The target is a tautomerase family protein from an Actinomycetes bacterium, and the binder is a nanobody. The site is an almost entirely helical surface that mixes charged, polar and small hydrophobic side chains. All the structures and outcomes here come from computer models, and none has been tested in the lab.

The target sequence, which may be one domain of the full protein, is: MPYTKVYATAGRTPEQKQALMAAVHRGLVDGAGIPDWDKQIRLFEFGPDDMLLPDTDDYASYLLIEVTGYPRSLEVKRDLYASLVTQLETVGVDRKDTKIIYFDIQPDSWGVQGGRAGSDVAAEAAAGADTGWSAKY

The starting nanobody is: QVQLQESGGGLVQAGGSLRLSCAASGSISGLYSMTWYRQAPGKQREWVATMTNKGSIAYASSVEGRFTLSRDNAKNTVYLQMNSLKPEDTAVYYCNLFNGLEDYWGQGTQVTVSS

In silico complex, binder last:
């Protein structure tokens, strides 16, 4: 369910881009318990003229992940952050270079299923409908 | 091209220990991760712990401090030492290897923790 933006340095091949996004998705599946089919990942690439970074950061290895999802406990977020940085090592990203921001967005701020409020869909799930909205909390 | 063999599961009383092994064989090159998952009947598969061939390790918070992941570099074998076992640790434990493109899975090994 989360929608995830990946901000990265340019220069990856198409295969490397797919592997990067697959590693991010795997981190979400493992850490936050989302279904494997629920892939909502977008890659944004930047050249060196598109970034202004702290002196401690290196353009060549820059990675920022913004995860937008339903509110989750700190325990789930810790698992998510740990899983993400670990899986990204499989695609050559050093854990020290990965930054993650989680946006807690209440269900009533989501328009889904053809224009339904996420809170209305969640209310139907509590009444016994399968919506696929819940993962770990 | 990669094959995984799990072993070490069994029945143990709460508070006990077990050590699981996952031996990987076949053609393994480049960067990869080896992960333990577990699945209890009627539940989603749950991430337990991951190790990369660079030596990084991450644990799910539900097992951190009780489970320890280690690797025998001379053999492509990963060990999961499970201490202070609880009934909620009861599950089939699966080993996985992921190389950024392909997943390889073991057959699973049953861990049962009686109260």
């Amino acid at each position: 369910m989360p929608y995830t933006k990946v901000y990265a340095t340019a220069g990856r091949t198409p295969e490397q881009k797919q592997a990067l996004m697959a590693a991010v998705h795997r981190g979400l599946v493992d850490g936050a318990g989302i279904p494997d089919w629920d892939k909502q990942i977008r890659l944004f690439e930047f050249g060196p003229d598109d970034m202004l970074l702290p002196d401690t950061d290196d353009y060549a290895s820059y990675l920022l992940i913004e995860v937008t999802g339903y509110p989750r406990s700190l325990e789930v977020k810790r698992d998510l952050y740990a899983s993400l940085v670990t899986q990204l090592e499989t695609v050559g990203v050093d854990r020290k270079d990965t930054k993650i921001i989680y946006f807690d967005i209440q269900p009533d701020s989501w328009g889904v299923q053809g224009g339904r409020a996420g809170s209305d869909v969640a209310a139907e799930a509590a009444a016994g409908a399968d919506t696929g909205w819940s993962a770990k909390y | 091209q990669v094959q995984l063999q799990e072993s070490g599961g069994g029945l143990v009383q709460a508070g006990g220990s077990l050590r699981l092994s996952c031996a990987a064989s076949g053609s393994i090159s480049g960067l990869y991760s080896m992960t333990w998952y577990r699945q209890a009947p009627g539940k989603q598969r749950e991430w337990v712990a991951t190790m990369t061939n660079k030596g990084s390790i991450a644990y799910a918070s539900s097992v951190e401090g009780r489970f320890t992941l280690s690797r025998d570099n001379a053999k492509n074998t990963v060990y999961l030492q499970m201490n202070s076992l609880k009934p909620e640790d009861t599950a089939v434990y699966y080993c996985n290897l992921f190389n950024g493109l392909e997943d390889y899975w073991g057959q699973g090994t049953q861990v049962t923790v009686s109260s």

Numbering runs sequentially along each chain and follows no antibody scheme. Each design edits the best design so far, initially the starting nanobody, and is compared with it.

Is binding preserved with S56L+F98R? The binder's S56, in CDR2, hydrogen bonds to the target's E89, while F98, in CDR3, rests against the target's R26. No, predicted binding drops sharply, and the model cannot place the nanobody reliably. Leucine cannot make serine's hydrogen bond, and the new arginine would put one positive charge beside another. Either could be responsible.

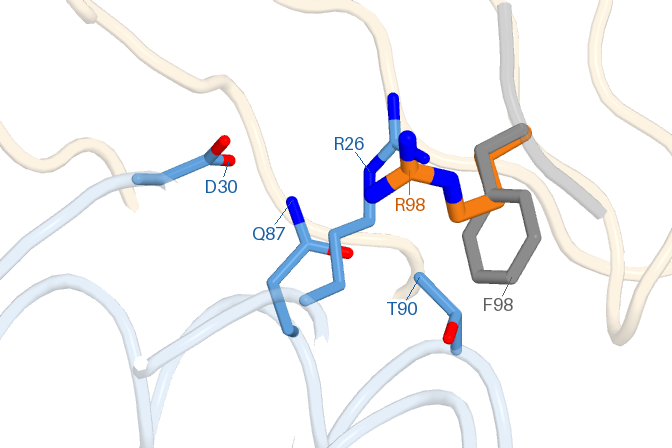
F98R near the target's R26, D30, Q87 and T90, with the old side chain in gray, the new one in orange and target residues in blue. These views use one predicted model apiece and draw its polar contacts as dashes; the text counts only contacts that most of the models share.

Does L31P+S56L+G100K gain or lose affinity? L31, in CDR1, leans on the target's T90, S56 bonds to E89, and G100, in CDR3, grazes the target's A19, A22 and T90. It loses a great deal of predicted affinity, and no clear binding mode emerges. The serine hydroxyl is gone again, but a rigid proline or the loss of a flexible glycine could also distort the loops.

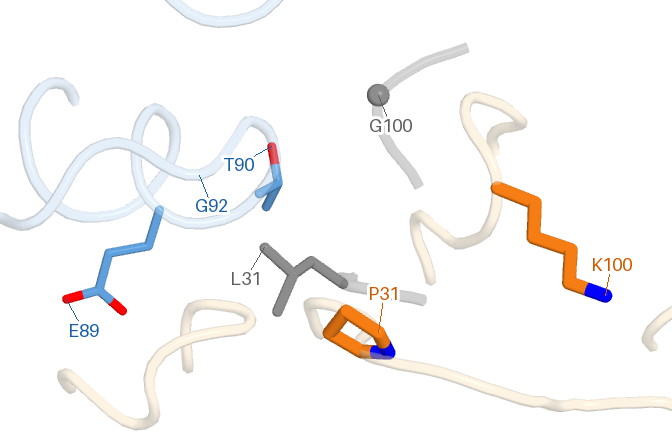
L31P and G100K, with the target's E89, T90 and G92.

Does F98Y clear the bar set by the best design so far? The edit adds a hydroxyl to the ring that lies against the target's R26. Yes, its predicted binding is better, and it is carried forward. Y98 still packs on R26, plausibly because aromatic rings pair well with arginine's flat, charged end. Elsewhere, the binder's S61 gains packing on the target's E75, while its S33 loses a hydrogen bond to Q87. These shifts don't clearly explain the gain.

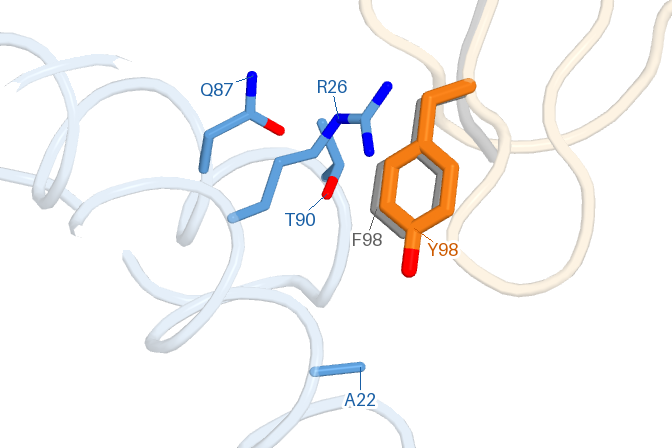
F98Y, with the target's A22, R26, Q87 and T90.

Could N96Q+D103Y cost the binder some grip? Both CDR3 residues hold the target's R26, N96 by a hydrogen bond and D103 by a salt bridge. Yes, the predicted grip loosens drastically, leaving no dependable pose. Tyrosine removes the negative charge, and the longer glutamine may misplace its amide, so two links to the same arginine are at risk.

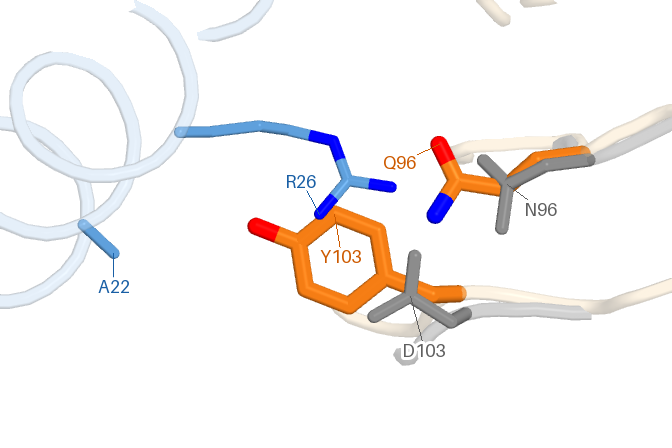
N96Q and D103Y, with the target's A22 and R26.

Does A58L+Y59R raise binding? In CDR2, A58 sits against the target's A82, and Y59 only brushes its D79. It doesn't; predicted binding is far weaker and the placement uncertain. Arginine might look a good partner for D79, but leucine may be too large for the space alanine fills. The two effects can't be separated here.

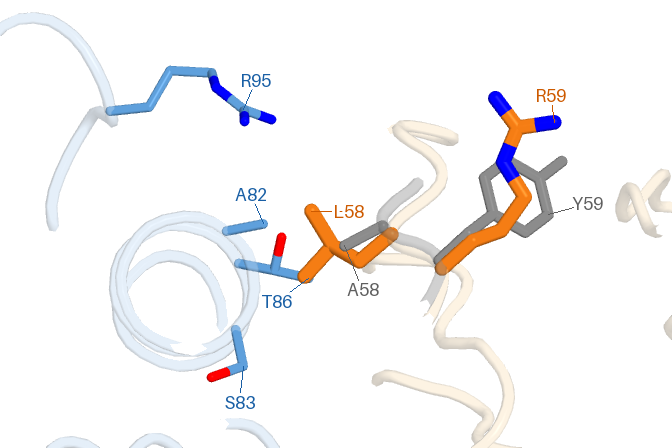
A58L and Y59R, with the target's A82, S83, T86 and R95.

Does binding survive L31F+T52I? L31 touches the target's T90, and T52, in CDR2, packs against T86 and E89 while hydrogen bonding to the latter. No, it is predicted to be greatly reduced, with no trustworthy complex. Isoleucine keeps threonine's branched shape but lacks the hydroxyl that suits a glutamate. The bulkier ring at 31 may also contribute.

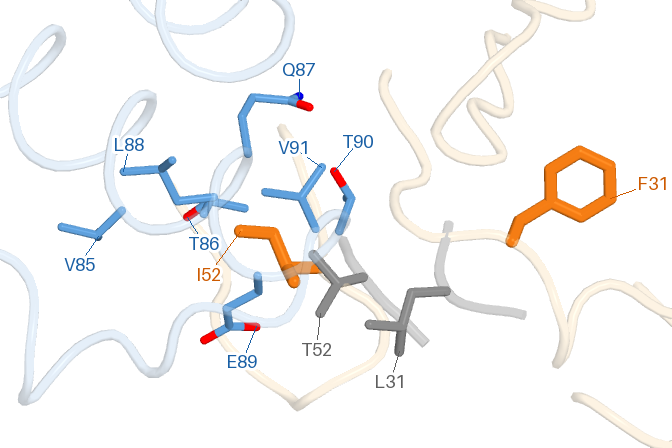
L31F and T52I, with the target's stretch from V85 to V91.

Is affinity gained or lost with L31Q+S56R+A58V? L31 lies on the target's T90 and A58 on A82, while S56 now hydrogen bonds to both E89 and R95. Much of the predicted affinity is lost, and the nanobody finds no convincing position. Arginine could in principle pair with E89, but it is long and may repel R95. The other edits cloud that reading.

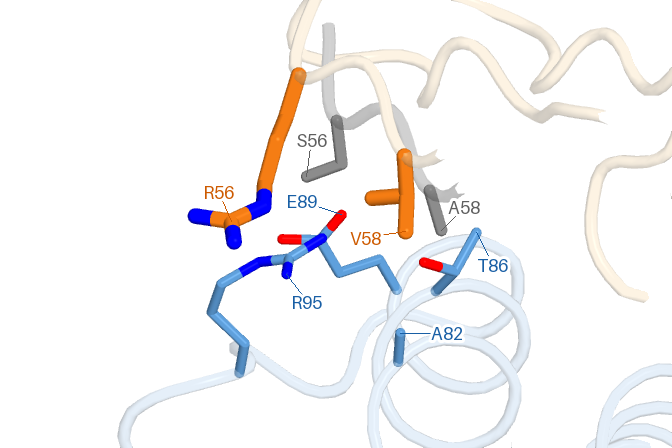
S56R and A58V, with the target's A82, T86, E89 and R95.

Can T52N+S56N+N96I match the best design so far? All three positions make hydrogen bonds to the target: T52 to E89, S56 to E89 and R95, and N96 to R26. No, the prediction falls far short and gives no firm pose. Asparagine is polar, but its geometry differs from that of a short hydroxyl side chain, and isoleucine offers R26 no hydrogen bond. Any of these changes might matter.

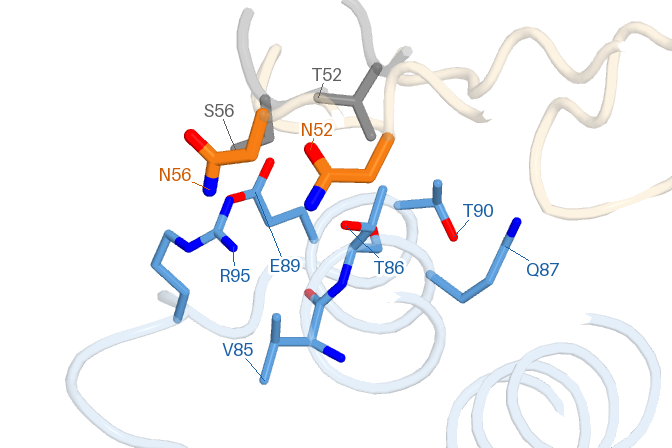
T52N and S56N, with the target's V85, T86, Q87, E89, T90 and R95.

Could T50I loosen the binder's hold? T50, in CDR2, packs against the target's T86. Yes, the modelled hold is far weaker, and the docking becomes unreliable. This time a single edit is responsible. The old contact doesn't reveal why, though the spot may be too tight or too polar for isoleucine.

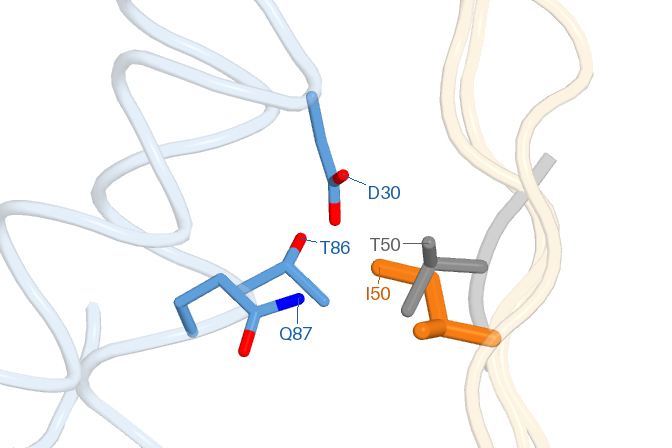
T50I, with the target's D30, T86 and Q87.

Does Y98G increase binding? The edit removes the whole side chain that lies on the target's R26. It doesn't; computed binding falls steeply, with no well-defined complex. The ring probably supplies essential packing, and glycine may also make CDR3 floppier.

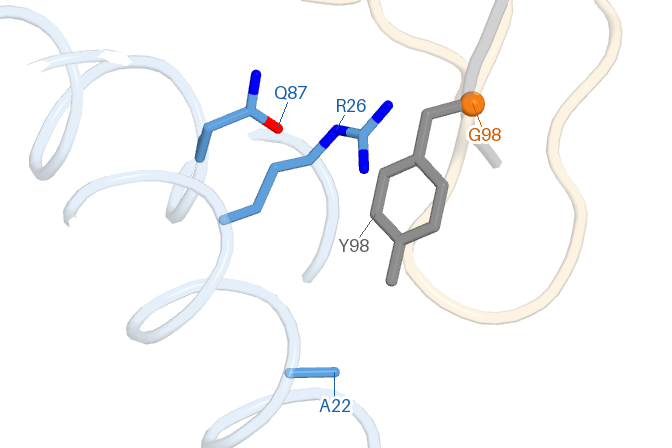
Y98G, with the target's A22, R26 and Q87.

Is binding maintained with Y32R+Y98E+G100V? Y32, in CDR1, skims the target's T90, Y98 packs on R26, and G100 just reaches A19. No, it is expected to be much weaker, and the model settles on no pose. Glutamate complements R26 in charge but gives up the ring. That fits the glycine result, although two other edits come with it.

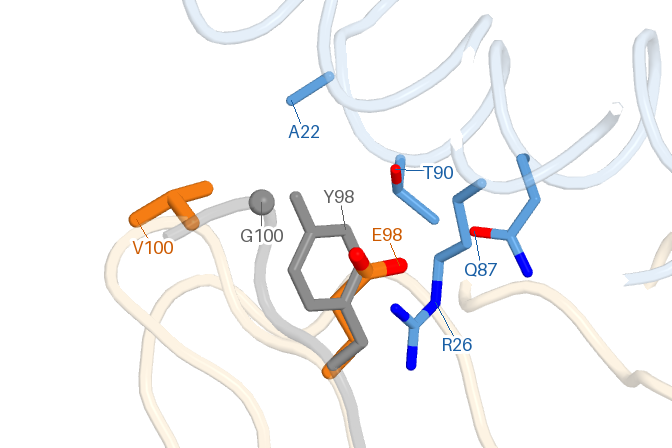
Y98E and G100V, with the target's A22, R26, Q87 and T90.

Does D103Y on its own gain or lose affinity? D103 forms the salt bridge to the target's R26, and this time N96 stays in place. It loses predicted affinity by a wide margin, and the binding mode is unresolved. So this edit is damaging even without N96Q, most likely because a neutral ring cannot replace the charge pairing.

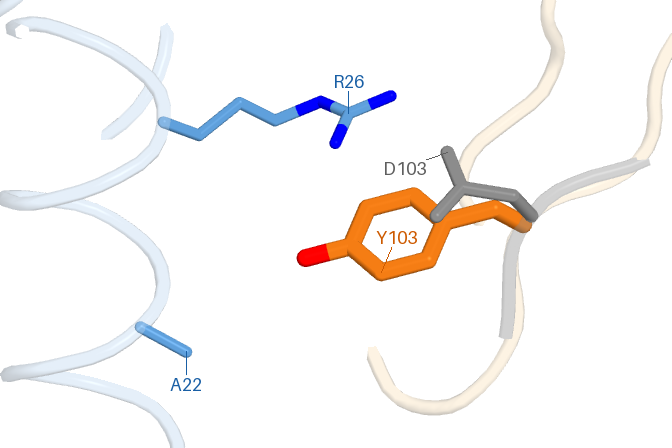
D103Y, with the target's A22 and R26.

Does S29L+I57E+Y98W measure up to the best design so far? Neither S29 in CDR1 nor I57 in CDR2 makes lasting contact with the target, while Y98 rests on R26. Yes, it far surpasses it in predicted binding, and all three edits are kept. W98 retains R26 and also reaches the target's A22, A23, T90 and V91. Its larger ring system seems to cover a mostly nonpolar patch between two helices. L29 and E57 still make no consistent contact, so tryptophan is the likeliest cause, though it isn't tested alone.

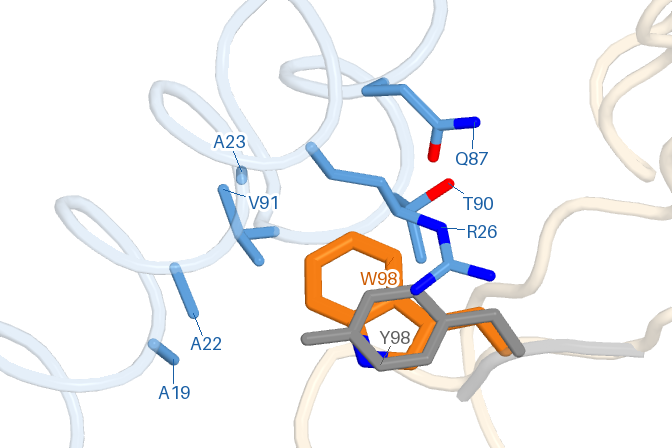
Y98W, with the target's A19, A22, A23, R26, Q87, T90 and V91.

Could S33G+T52R weaken the grip? S33, in CDR1, lightly touches the target's Q87 and T90, and T52 packs on T86 and E89 and hydrogen bonds to E89. Yes, the predicted grip is much looser, with no credible placement. Despite its attractive charge, arginine may not fit where threonine does, and glycine could loosen CDR1.

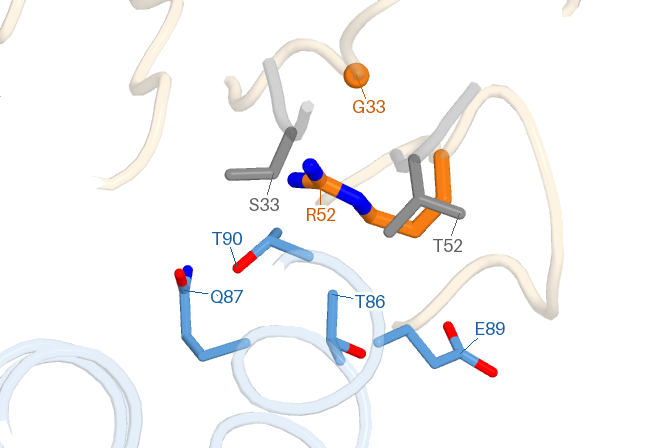
S33G and T52R, with the target's T86, Q87, E89 and T90.

Does Y32F+S33T+D103W strengthen binding? Y32 now has no persistent target contact, S33 grazes the target's Q87 and T90, and D103 pairs with R26. It doesn't; predicted binding is far lower and the pose is in doubt. As with D103Y, a ring replaces the acid, which makes the lost salt bridge the leading suspect.

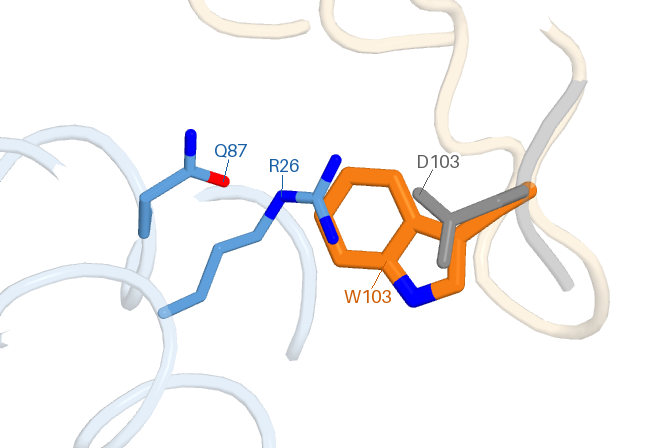
D103W, with the target's R26 and Q87.

Is binding preserved with Y32F+D103E? Y32 makes no regular contact with the target, and D103 is the salt bridge partner of its R26. It is preserved and improved in the prediction, so both edits stay. E103 keeps the salt bridge, F32 still has no regular contact, and the binder's N53 gains packing on the target's T90. The longer acid may meet R26 more comfortably, but the credit can't be assigned to either edit.

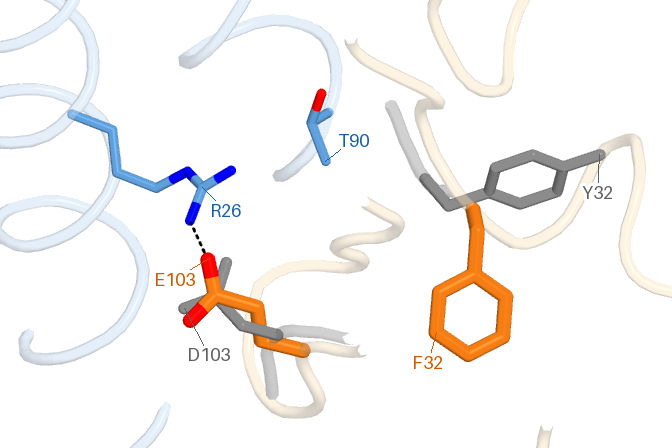
Y32F and D103E, with the target's R26 and T90.

That design is the best overall. Relative to the start it carries S29L+Y32F+I57E+F98W+D103E, and its predicted binding is far better, with a confidently modelled interface.

Its sequence is: QVQLQESGGGLVQAGGSLRLSCAASGSILGLFSMTWYRQAPGKQREWVATMTNKGSEAYASSVEGRFTLSRDNAKNTVYLQMNSLKPEDTAVYYCNLWNGLEEYWGQGTQVTVSS

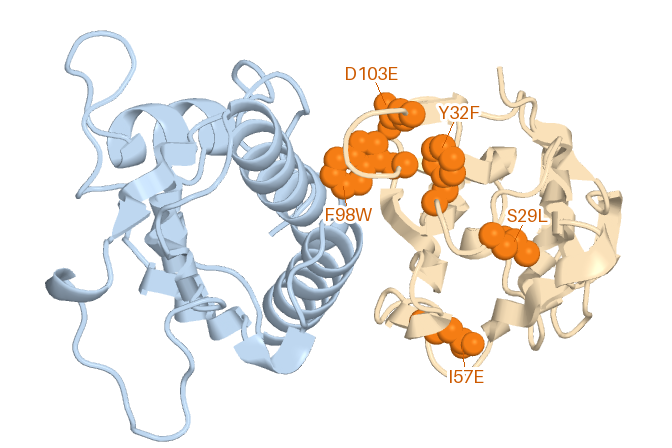
The whole final complex, with the target in pale blue, the binder in pale orange and the side chains that differ from the start as orange spheres.

So what does this target want? Around its R26, the predictions favor three things from the binder: a large aromatic at 98, preferably tryptophan, an acid at 103, and the hydrogen-bonding asparagine at 96. Removing the ring at 98 or swapping the acid for tyrosine is each enough to wreck predicted binding.

Along the target's helix bearing T86, E89 and T90, the predictions favor keeping the binder's side chains small: T50 and A58 against T86, the hydroxyls of T52 and S56 on E89, and S33 on T90. Every design that enlarges one of these fares much worse, although only T50I is tested alone. The binder's N53 and K54 add contacts with T90 and E89. Its framework matters in the model too, with Y37 on the target's D30, W47 on D30, D79 and S83, and S61 on E75 and D79, but none of these positions is varied.

The predictions favor adding bulk at 98, where there appears to be room, while keeping the existing polar partners. They argue against crowding CDR2, or choosing a long side chain just because an opposite charge is nearby.